# Editing an antibody against a Lactobacillus L7A family ribosomal protein

The target, an L7A family ribosomal protein from Lactobacillus: MQNRQKALNLIGLSQKAGKLVSGFEIVSISVKAKKVKLIILAQDAQTDTTAKITKIGKQNNVSVITEFNSSEISQAIGKKRKVLGITDTGFGKALLQKIKEGV

The starting antibody Fv, numbered sequentially along each chain: VH: QVQLVESGPEMRKPGESLKISCKTSGYTYTVLYIAWVRQLPGKGLQWMGIIFPANGDSRYHPSVQGHVTMSTDSSLTTAYLQWSSLKASDTGIYYCARVKPSIITVLPFDSWGQGTLVTVSS VL: DIQLTQSPDSLAVSLGERATINCKSSQSLLGSNNDLNALAWYQHKSGQPPKLLFFWGSSRYSGVSDRFSGSGSGTDFTLTIDNLQAEDVALYYCQHDLYDSQNFGQGTKLEIK

Structure prediction before any mutation:
Amino acid sequence: MQNRQKALNLIGLSQKAGKLVSGFEIVSISVKAKKVKLIILAQDAQTDTTAKITKIGKQNNVSVITEFNSSEISQAIGKKRKVLGITDTGFGKALLQKIKEGV
Amino acid sequence: QVQLVESGPEMRKPGESLKISCKTSGYTYTVLYIAWVRQLPGKGLQWMGIIFPANGDSRYHPSVQGHVTMSTDSSLTTAYLQWSSLKASDTGIYYCARVKPSIITVLPFDSWGQGTLVTVSS
Amino acid sequence: DIQLTQSPDSLAVSLGERATINCKSSQSLLGSNNDLNALAWYQHKSGQPPKLLFFWGSSRYSGVSDRFSGSGSGTDFTLTIDNLQAEDVALYYCQHDLYDSQNFGQGTKLEIK
């Protein structure tokens, strides 16, 4: 299985485990509340959304990845979303490790 | 394929203005930071600052704050570095670079322009 | 303010041998939330733009020869070049990315002995 698909599967598992929040407003609030360990931003997110989310991530020392488009994300979690937040350190580290191994 | 193409070499006298450009292609311009990095004669690489094309947010290294201006034009997918008044000490090579797409807040610069030689002398 | 100090400032190594370049940070670069080191390595050959070699300390960038390796964590990082080739003559830089600063080390000049 490609590391890209393994990473998408892990995003789906985070959703099923209740360790993922989605949508710009919920993710923003959750990042500021220190609940989010990793932000996932769709490559095709609107410019204003992208600017706001990356600023929030930087200000709160939360990494932002842009490896996936919104179609891939939607398929992985079953919702149309362009911004996700992983709320579990274990899932966040595991996802980053899959991306590090090459996607 | 990703490309950053900088404007050509410039020769100027102290006190003159200059605007150099970095034309990008092969990726979504507005979702990644653009950095400017310079190499002065006999010196190593010096980070000058970063700009976010989506909204123009920028941050400068203290050594160039107030001396240079970074800007962007998203319709032309182009970043700019500008001096209102050059100094002889600005002589050097100026690179633009982008942040790796996978990691917006971690700064490996994975694509670089070819560099713009700026010469400032009387 | 984070300072990166490279050592040595220059070195000469015989063809086929191993070159070792160190980078020391004044503060830990290890992310507390992700266990990633905010450190990159670049090769800068005369007349060319810099080229990314490694990110996250040890993650190889696409197309970088397996003769190169990046290692270390926290404050101490190493770039190693095995089986040194003539084309490896360059300046090498480490760079950190922590918060509002992306400073480079002072650079290390690598030459053939």

All structures and binding effects described here are computer predictions, not laboratory measurements.

## CDR-H2 and the surrounding loops

The first design makes heavy-chain F52Y, adding a hydroxyl to a ring that rests on target T50 and A51. It is predicted to destabilize the complex, so the starting antibody remains the baseline. The model cannot place the variant reliably; perhaps the hydroxyl lacks room or a polar partner against this helix.

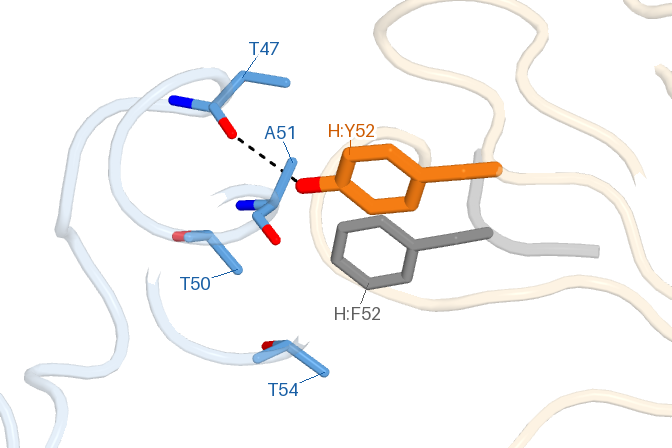
Heavy-chain F52Y beside target T47, T50, A51 and T54, with the old side chain gray, the new one orange and target residues blue. Throughout, dashed lines are the polar contacts of just the one model drawn; the text counts only contacts that most of the models share.

Design 2 combines heavy-chain N55D/S102L with light-chain N34T. Heavy-chain N55 lies against target A51, and S102 hydrogen-bonds to target E67. Light-chain N34 hydrogen-bonds to target S63 and touches target L96. This design ranks far better and becomes the baseline. Heavy-chain D55 forms a salt bridge with target K55, heavy-chain L102 leans on target E67, and light-chain T34 keeps only the L96 contact. The new charge pair and added nonpolar surface may outweigh the lost hydrogen bonds, though no single edit can be credited.

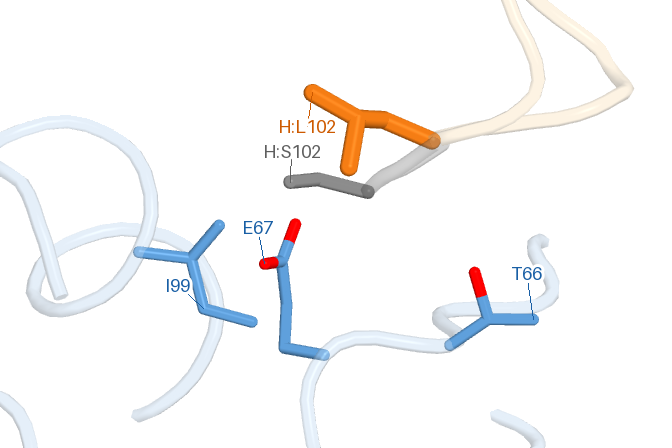
Heavy-chain S102L with target T66, E67 and I99.

Next come heavy-chain P53F/T105P and light-chain D35G. Heavy-chain P53 has no consistent partner, while T105 touches target N61 and hydrogen-bonds to target S63. Light-chain D35 forms a salt bridge with target K93. Together the edits are expected to help, and all three carry forward. The new residues make little or no contact, but the antibody shifts: heavy-chain Y29 reaches target Q43, and heavy-chain T30 meets target T47 and hydrogen-bonds to the backbone of target A45. Altered loop shapes may permit this new seating.

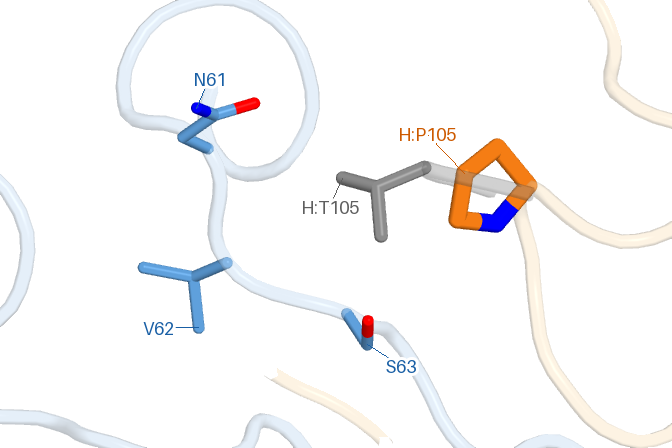
Heavy-chain T105P with target N61, V62 and S63.

Design 4 joins heavy-chain F52V to light-chain L36M/S59Y. The phenylalanine now sits against target T54, while light-chain L36 contacts target K100 and S59 grazes it. The result is expected to be a much weaker binder, leaving the baseline unchanged. Both new light-chain residues lie against K100, but heavy-chain V52 only brushes target A51, and heavy-chain D57 loses its salt bridge to target K58. Valine may be too small to replace the ring.

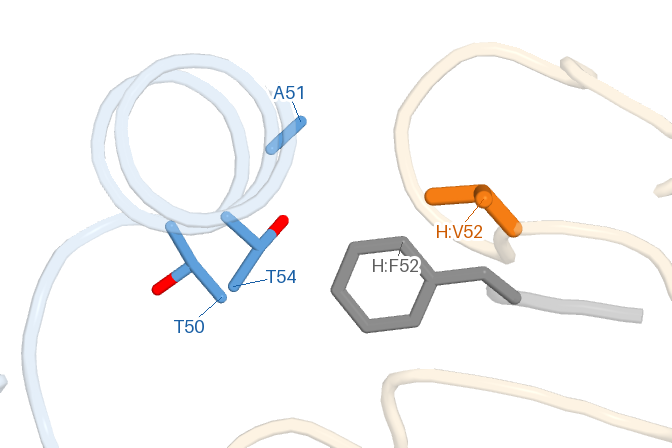
Heavy-chain F52V with target T50, A51 and T54.

Design 5 introduces tyrosines through heavy-chain D55Y and light-chain W56Y/S59Y. In the baseline, heavy-chain D55 has settled against target A51, light-chain W56 covers target K100 and V103, and light-chain S59 skims K100. The combination is computed to be strongly unfavorable and is dropped. With no dependable placement of the antibody, the cause is uncertain, though losing the tryptophan's broad surface could contribute.

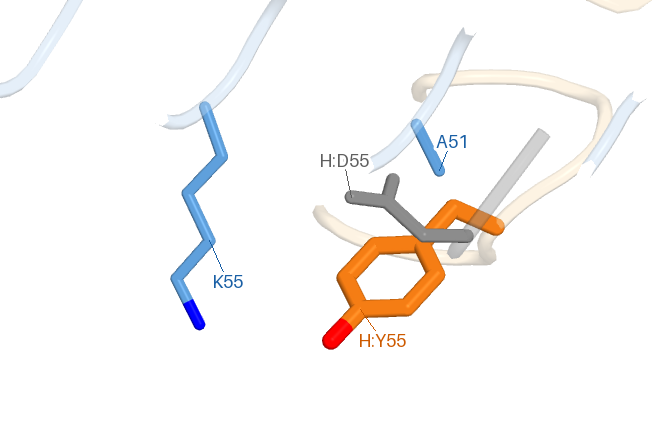
Heavy-chain D55Y near target A51 and K55, with the variant overlaid on the earlier design's pose.

## CDR-H1 and CDR-H3

Heavy-chain Y29M/V31I/D57N and light-chain Y99R make up design 6. Heavy-chain Y29 touches target Q43, V31 touches target T66, and D57 pairs with target K58, which light-chain Y99 lightly brushes. The design ranks far worse than the baseline, and its binding mode is unresolved. Removing an acid and adding an arginine near the same lysine plausibly trades attraction for repulsion.

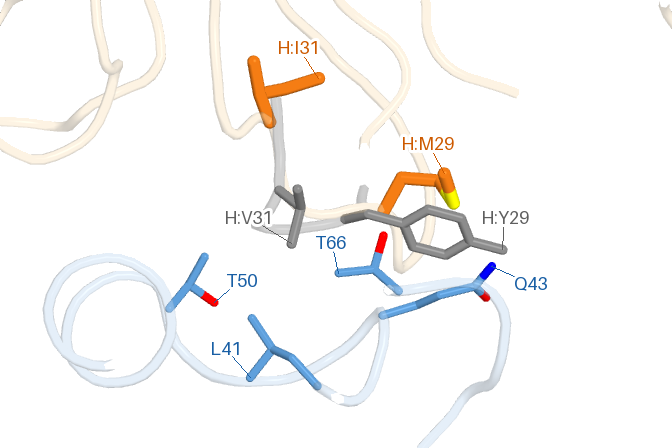
Heavy-chain V31I and Y29M with target L41, Q43, T50 and T66.

Design 7 carries heavy-chain S58T/I103V and light-chain S59T/D97S. Heavy-chain I103 contacts target L96 and light-chain S59 grazes target K100; the other two have no steady partner. These edits are predicted to stabilize the complex and enter the baseline. Heavy-chain V103 touches both I65 and L96 on the target, while light-chain T59 skims target K100 and V103. The shorter valine may fit the hydrophobic patch more neatly, although its effect is not isolated.

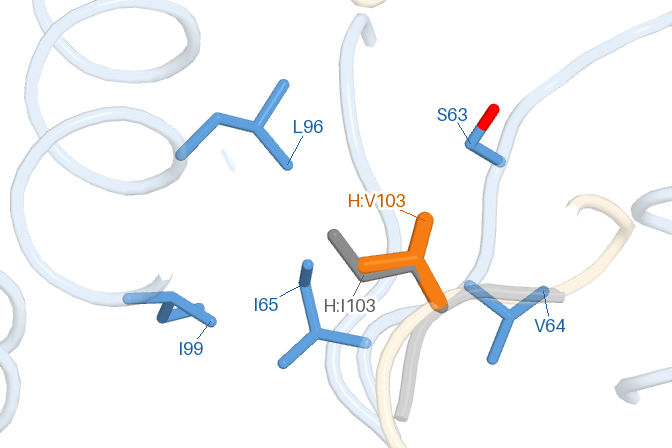
Heavy-chain I103V among target S63, V64, I65, L96 and I99.

In design 8, heavy-chain Y29G/V31P/P101G accompanies the light-chain reversion T34N. Heavy-chain Y29 lies on target Q43 and D44, V31 touches target T66, and P101 makes a backbone hydrogen bond with that threonine. Light-chain T34 touches target L96. The set is expected to hurt considerably and is not kept. Heavy-chain G101 retains the backbone bond, and light-chain N34 regains its bond to target S63. However, heavy-chain positions 29 and 31 disengage, and the unedited T30 between them loses its hold on target A45, T47 and T50. Glycine and proline probably disturb the shape of CDR-H1.

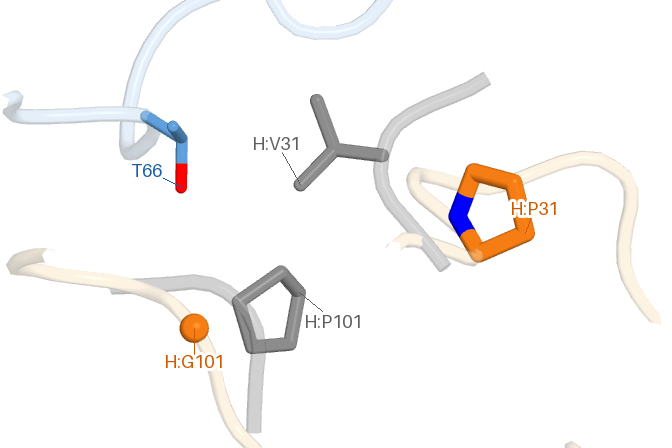
Heavy-chain V31P and P101G near target T66, with the old binder overlaid on the new pose.

Design 9 has one edit, heavy-chain V99A, at a CDR-H3 position with no stable target contact. It is computed to be favorable and becomes the baseline. The alanine makes no contact either, and heavy-chain L102 even loses a backbone hydrogen bond to target T66 and a contact with target V103. The contacts do not explain the gain; an effect on loop shape is possible.

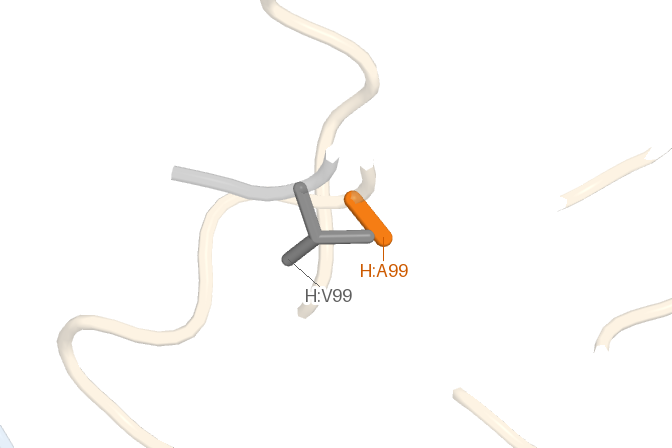
Heavy-chain V99A, with no target residue near enough to be drawn.

## Around heavy-chain positions 55 and 104

Design 10 combines heavy-chain T30N/D55W/I104V with light-chain T59A. Heavy-chain T30 nestles against target T47 and T50, hydrogen-bonding to T50 and the A45 backbone. Heavy-chain D55 touches target A51, and I104 meets target V64 through both close packing and a backbone hydrogen bond. Light-chain T59 skims target K100 and V103. The variant is expected to be a far weaker binder, so the baseline stands. No trustworthy complex emerges. A crowded tryptophan or disruption at either hydrogen-bonding site could be responsible.

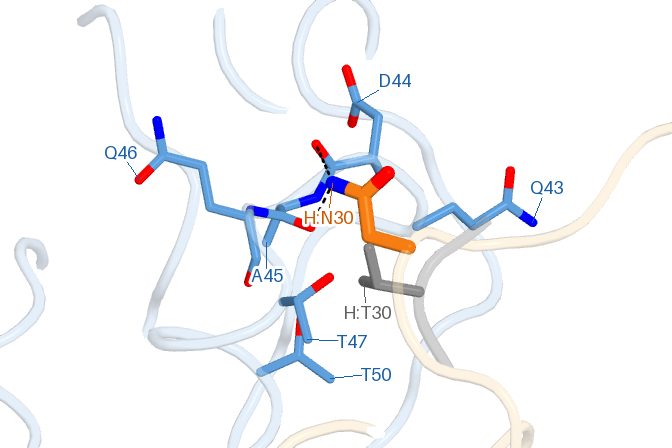
Heavy-chain T30N with target Q43, D44, A45, Q46, T47 and T50.

Design 11 tries heavy-chain D55S/P101E and light-chain S32R. Heavy-chain D55 rests on target A51, P101 bonds through its backbone to target T66, and light-chain S32 just reaches target K93. It ranks much worse and is set aside. Heavy-chain E101 keeps the backbone bond, but S55 scarcely meets A51 and F52 loses target T50. Light-chain R32 brings a like charge near K93. Looser packing and repulsion may both contribute.

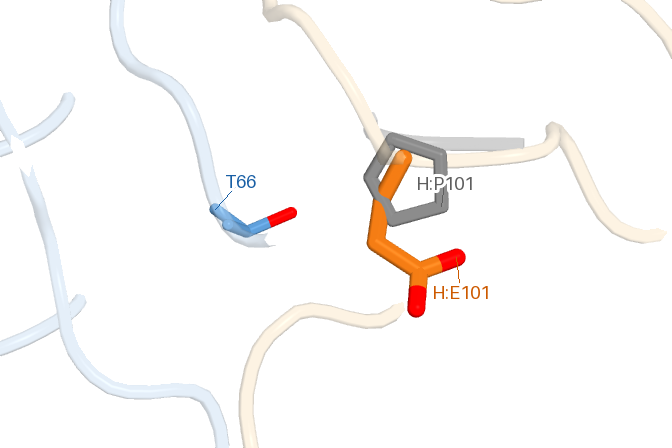
Heavy-chain P101E beside target T66.

Design 12 makes only heavy-chain I104A, shortening the residue that lies against target V64 and pairs with its backbone. This is predicted to destabilize the complex greatly, and isoleucine stays. The backbone bond survives, but the packing against V64 disappears. Farther away, heavy-chain T30 loses both hydrogen bonds and V31 leaves target T66. The isoleucine side chain therefore appears to help seat the antibody as a whole.

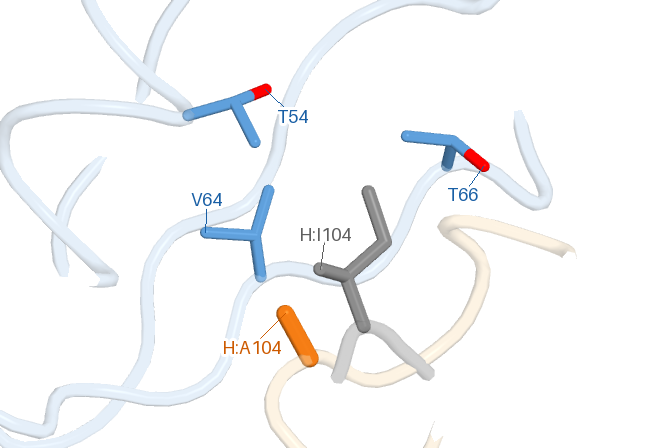
Heavy-chain I104A with target T54, V64 and T66.

Heavy-chain A54S/I104N and light-chain N33D/Y99H follow in design 13. Heavy-chain A54 touches target T50 and A51, and I104 sits on target V64. Light-chain N33 grazes target N61, K93 and L96, while Y99 lies along target K58. The edits are expected to hurt badly and are discarded. Heavy-chain N104 keeps both interactions with V64, yet the antibody shifts and heavy-chain T30 again loses its hydrogen bonds. Heavy-chain S54 retains only A51, light-chain D33 makes glancing contacts, and light-chain H99 disengages. A polar amide may suit the surface of V64 poorly.

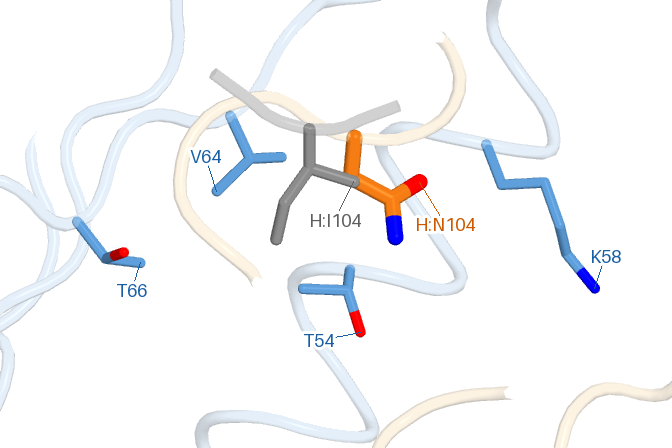
Heavy-chain I104N with target T54, K58, V64 and T66.

## Near target K58 and the V64 to T66 segment

Design 14 reverts heavy-chain P105T and adds light-chain L36M/D100E. The proline rests on target S63, light-chain L36 skims target K100, and light-chain D100 forms a salt bridge with target K58. The change is computed to be highly unfavorable, so the baseline holds. Light-chain M36 reaches target L96, but E100 loses the salt bridge. Heavy-chain T105 only grazes S63, heavy-chain V103 leaves target I65 and L96, and heavy-chain L102 lacks the backbone pairing with target T66 seen in the baseline here. Proline may help hold CDR-H3 in position, though the lost charge pair could matter too.

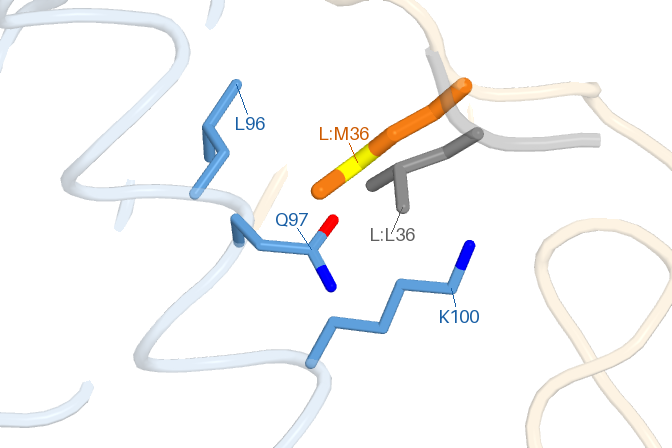
Light-chain L36M with target L96, Q97 and K100.

Heavy-chain D57E, alone in design 15, lengthens the other acid paired with target K58. It ranks about the same, and the baseline keeps aspartate. Glutamate preserves the salt bridge, suggesting that the flexible lysine accommodates either length from this position.

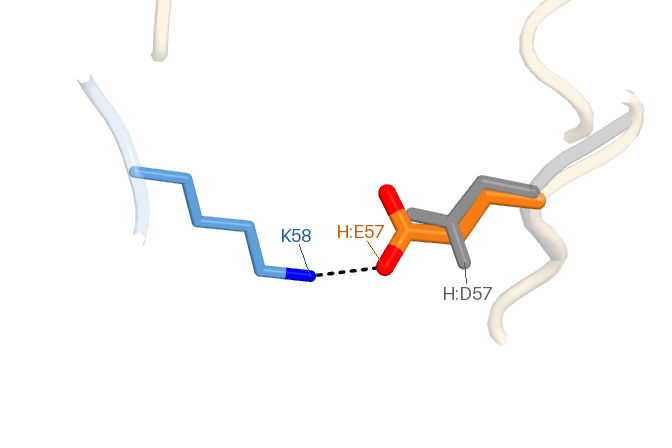
Heavy-chain D57E with target K58.

Design 16 brings together heavy-chain T30S/V31D/I104L and light-chain F55L. Heavy-chain T30 engages target A45, T47 and T50, V31 touches target T66, and I104 lies on target V64. Light-chain F55, a framework residue, contacts target V103. The design is expected to be a much weaker binder and is not adopted. All four replacements keep their partners, with heavy-chain D31 now hydrogen-bonding to T66 and L104 adding a backbone bond to target S63. Heavy-chain F52 and A54 both lose target T50, however. The added bonds may not repay poorer packing or the cost of stripping water from an aspartate.

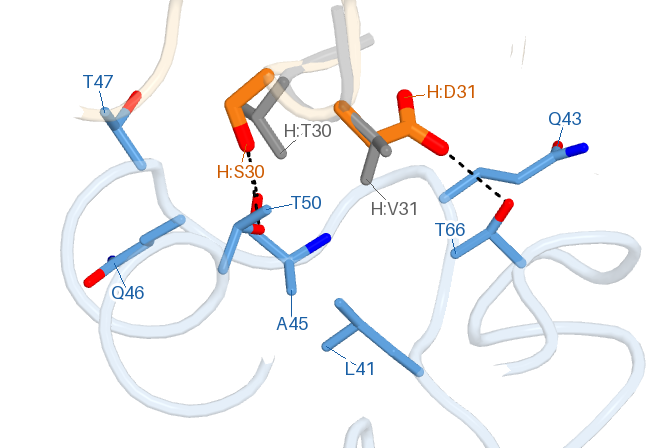
Heavy-chain T30S and V31D with target L41, Q43, A45, Q46, T47, T50 and T66.

## The overall interface

Design 9 is the best overall, ranking far better than the start with a confidently predicted interface. It carries heavy-chain P53F/N55D/S58T/V99A/S102L/I103V/T105P and light-chain N34T/D35G/S59T/D97S.

Its sequence: VH: QVQLVESGPEMRKPGESLKISCKTSGYTYTVLYIAWVRQLPGKGLQWMGIIFFADGDTRYHPSVQGHVTMSTDSSLTTAYLQWSSLKASDTGIYYCARAKPLVIPVLPFDSWGQGTLVTVSS VL: DIQLTQSPDSLAVSLGERATINCKSSQSLLGSNTGLNALAWYQHKSGQPPKLLFFWGSTRYSGVSDRFSGSGSGTDFTLTIDNLQAEDVALYYCQHSLYDSQNFGQGTKLEIK

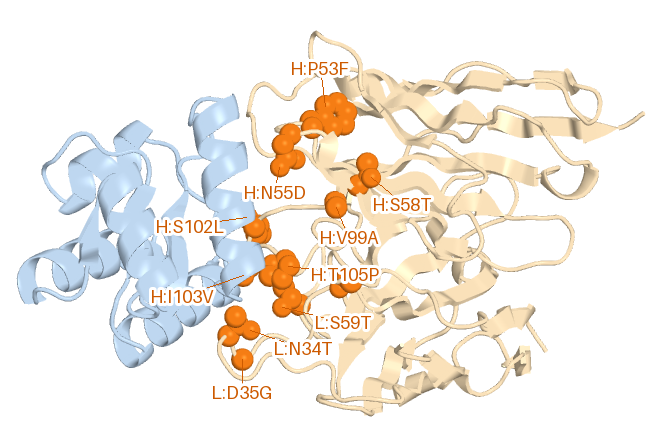
The whole final complex, with the target pale blue, the binder pale orange and side chains that differ from the start as orange spheres.

The predictions favor a CDR-H3 that pairs its backbone with target V64 and T66 while supplying nonpolar side chains: heavy-chain L102 against target E67, V103 against I65 and L96, I104 against V64, and P105 against S63. Single edits support isoleucine over alanine at heavy-chain 104, alanine over valine at 99, and phenylalanine over tyrosine at 52, where the ring meets target T50 and T54.

The remaining preferences rest mostly on contacts and combined edits. Target Q43 to T50 suits heavy-chain Y29 and a small hydroxyl-bearing residue at 30, with nonpolar V31 beside target T66. Heavy-chain A54 and D55 fit against target A51. Target K58 favors acids, either aspartate or glutamate at heavy-chain 57 and aspartate at light-chain 100, alongside light-chain Y99. Light-chain T34 covers target L96, and the rings of light-chain F55 and W56 cover the region around target K100 and V103.

The predictions argue for avoiding a trimmed heavy-chain I104 and, less certainly, glycine or proline in CDR-H1, bulky rings at heavy-chain 55, and arginines facing the target's lysines.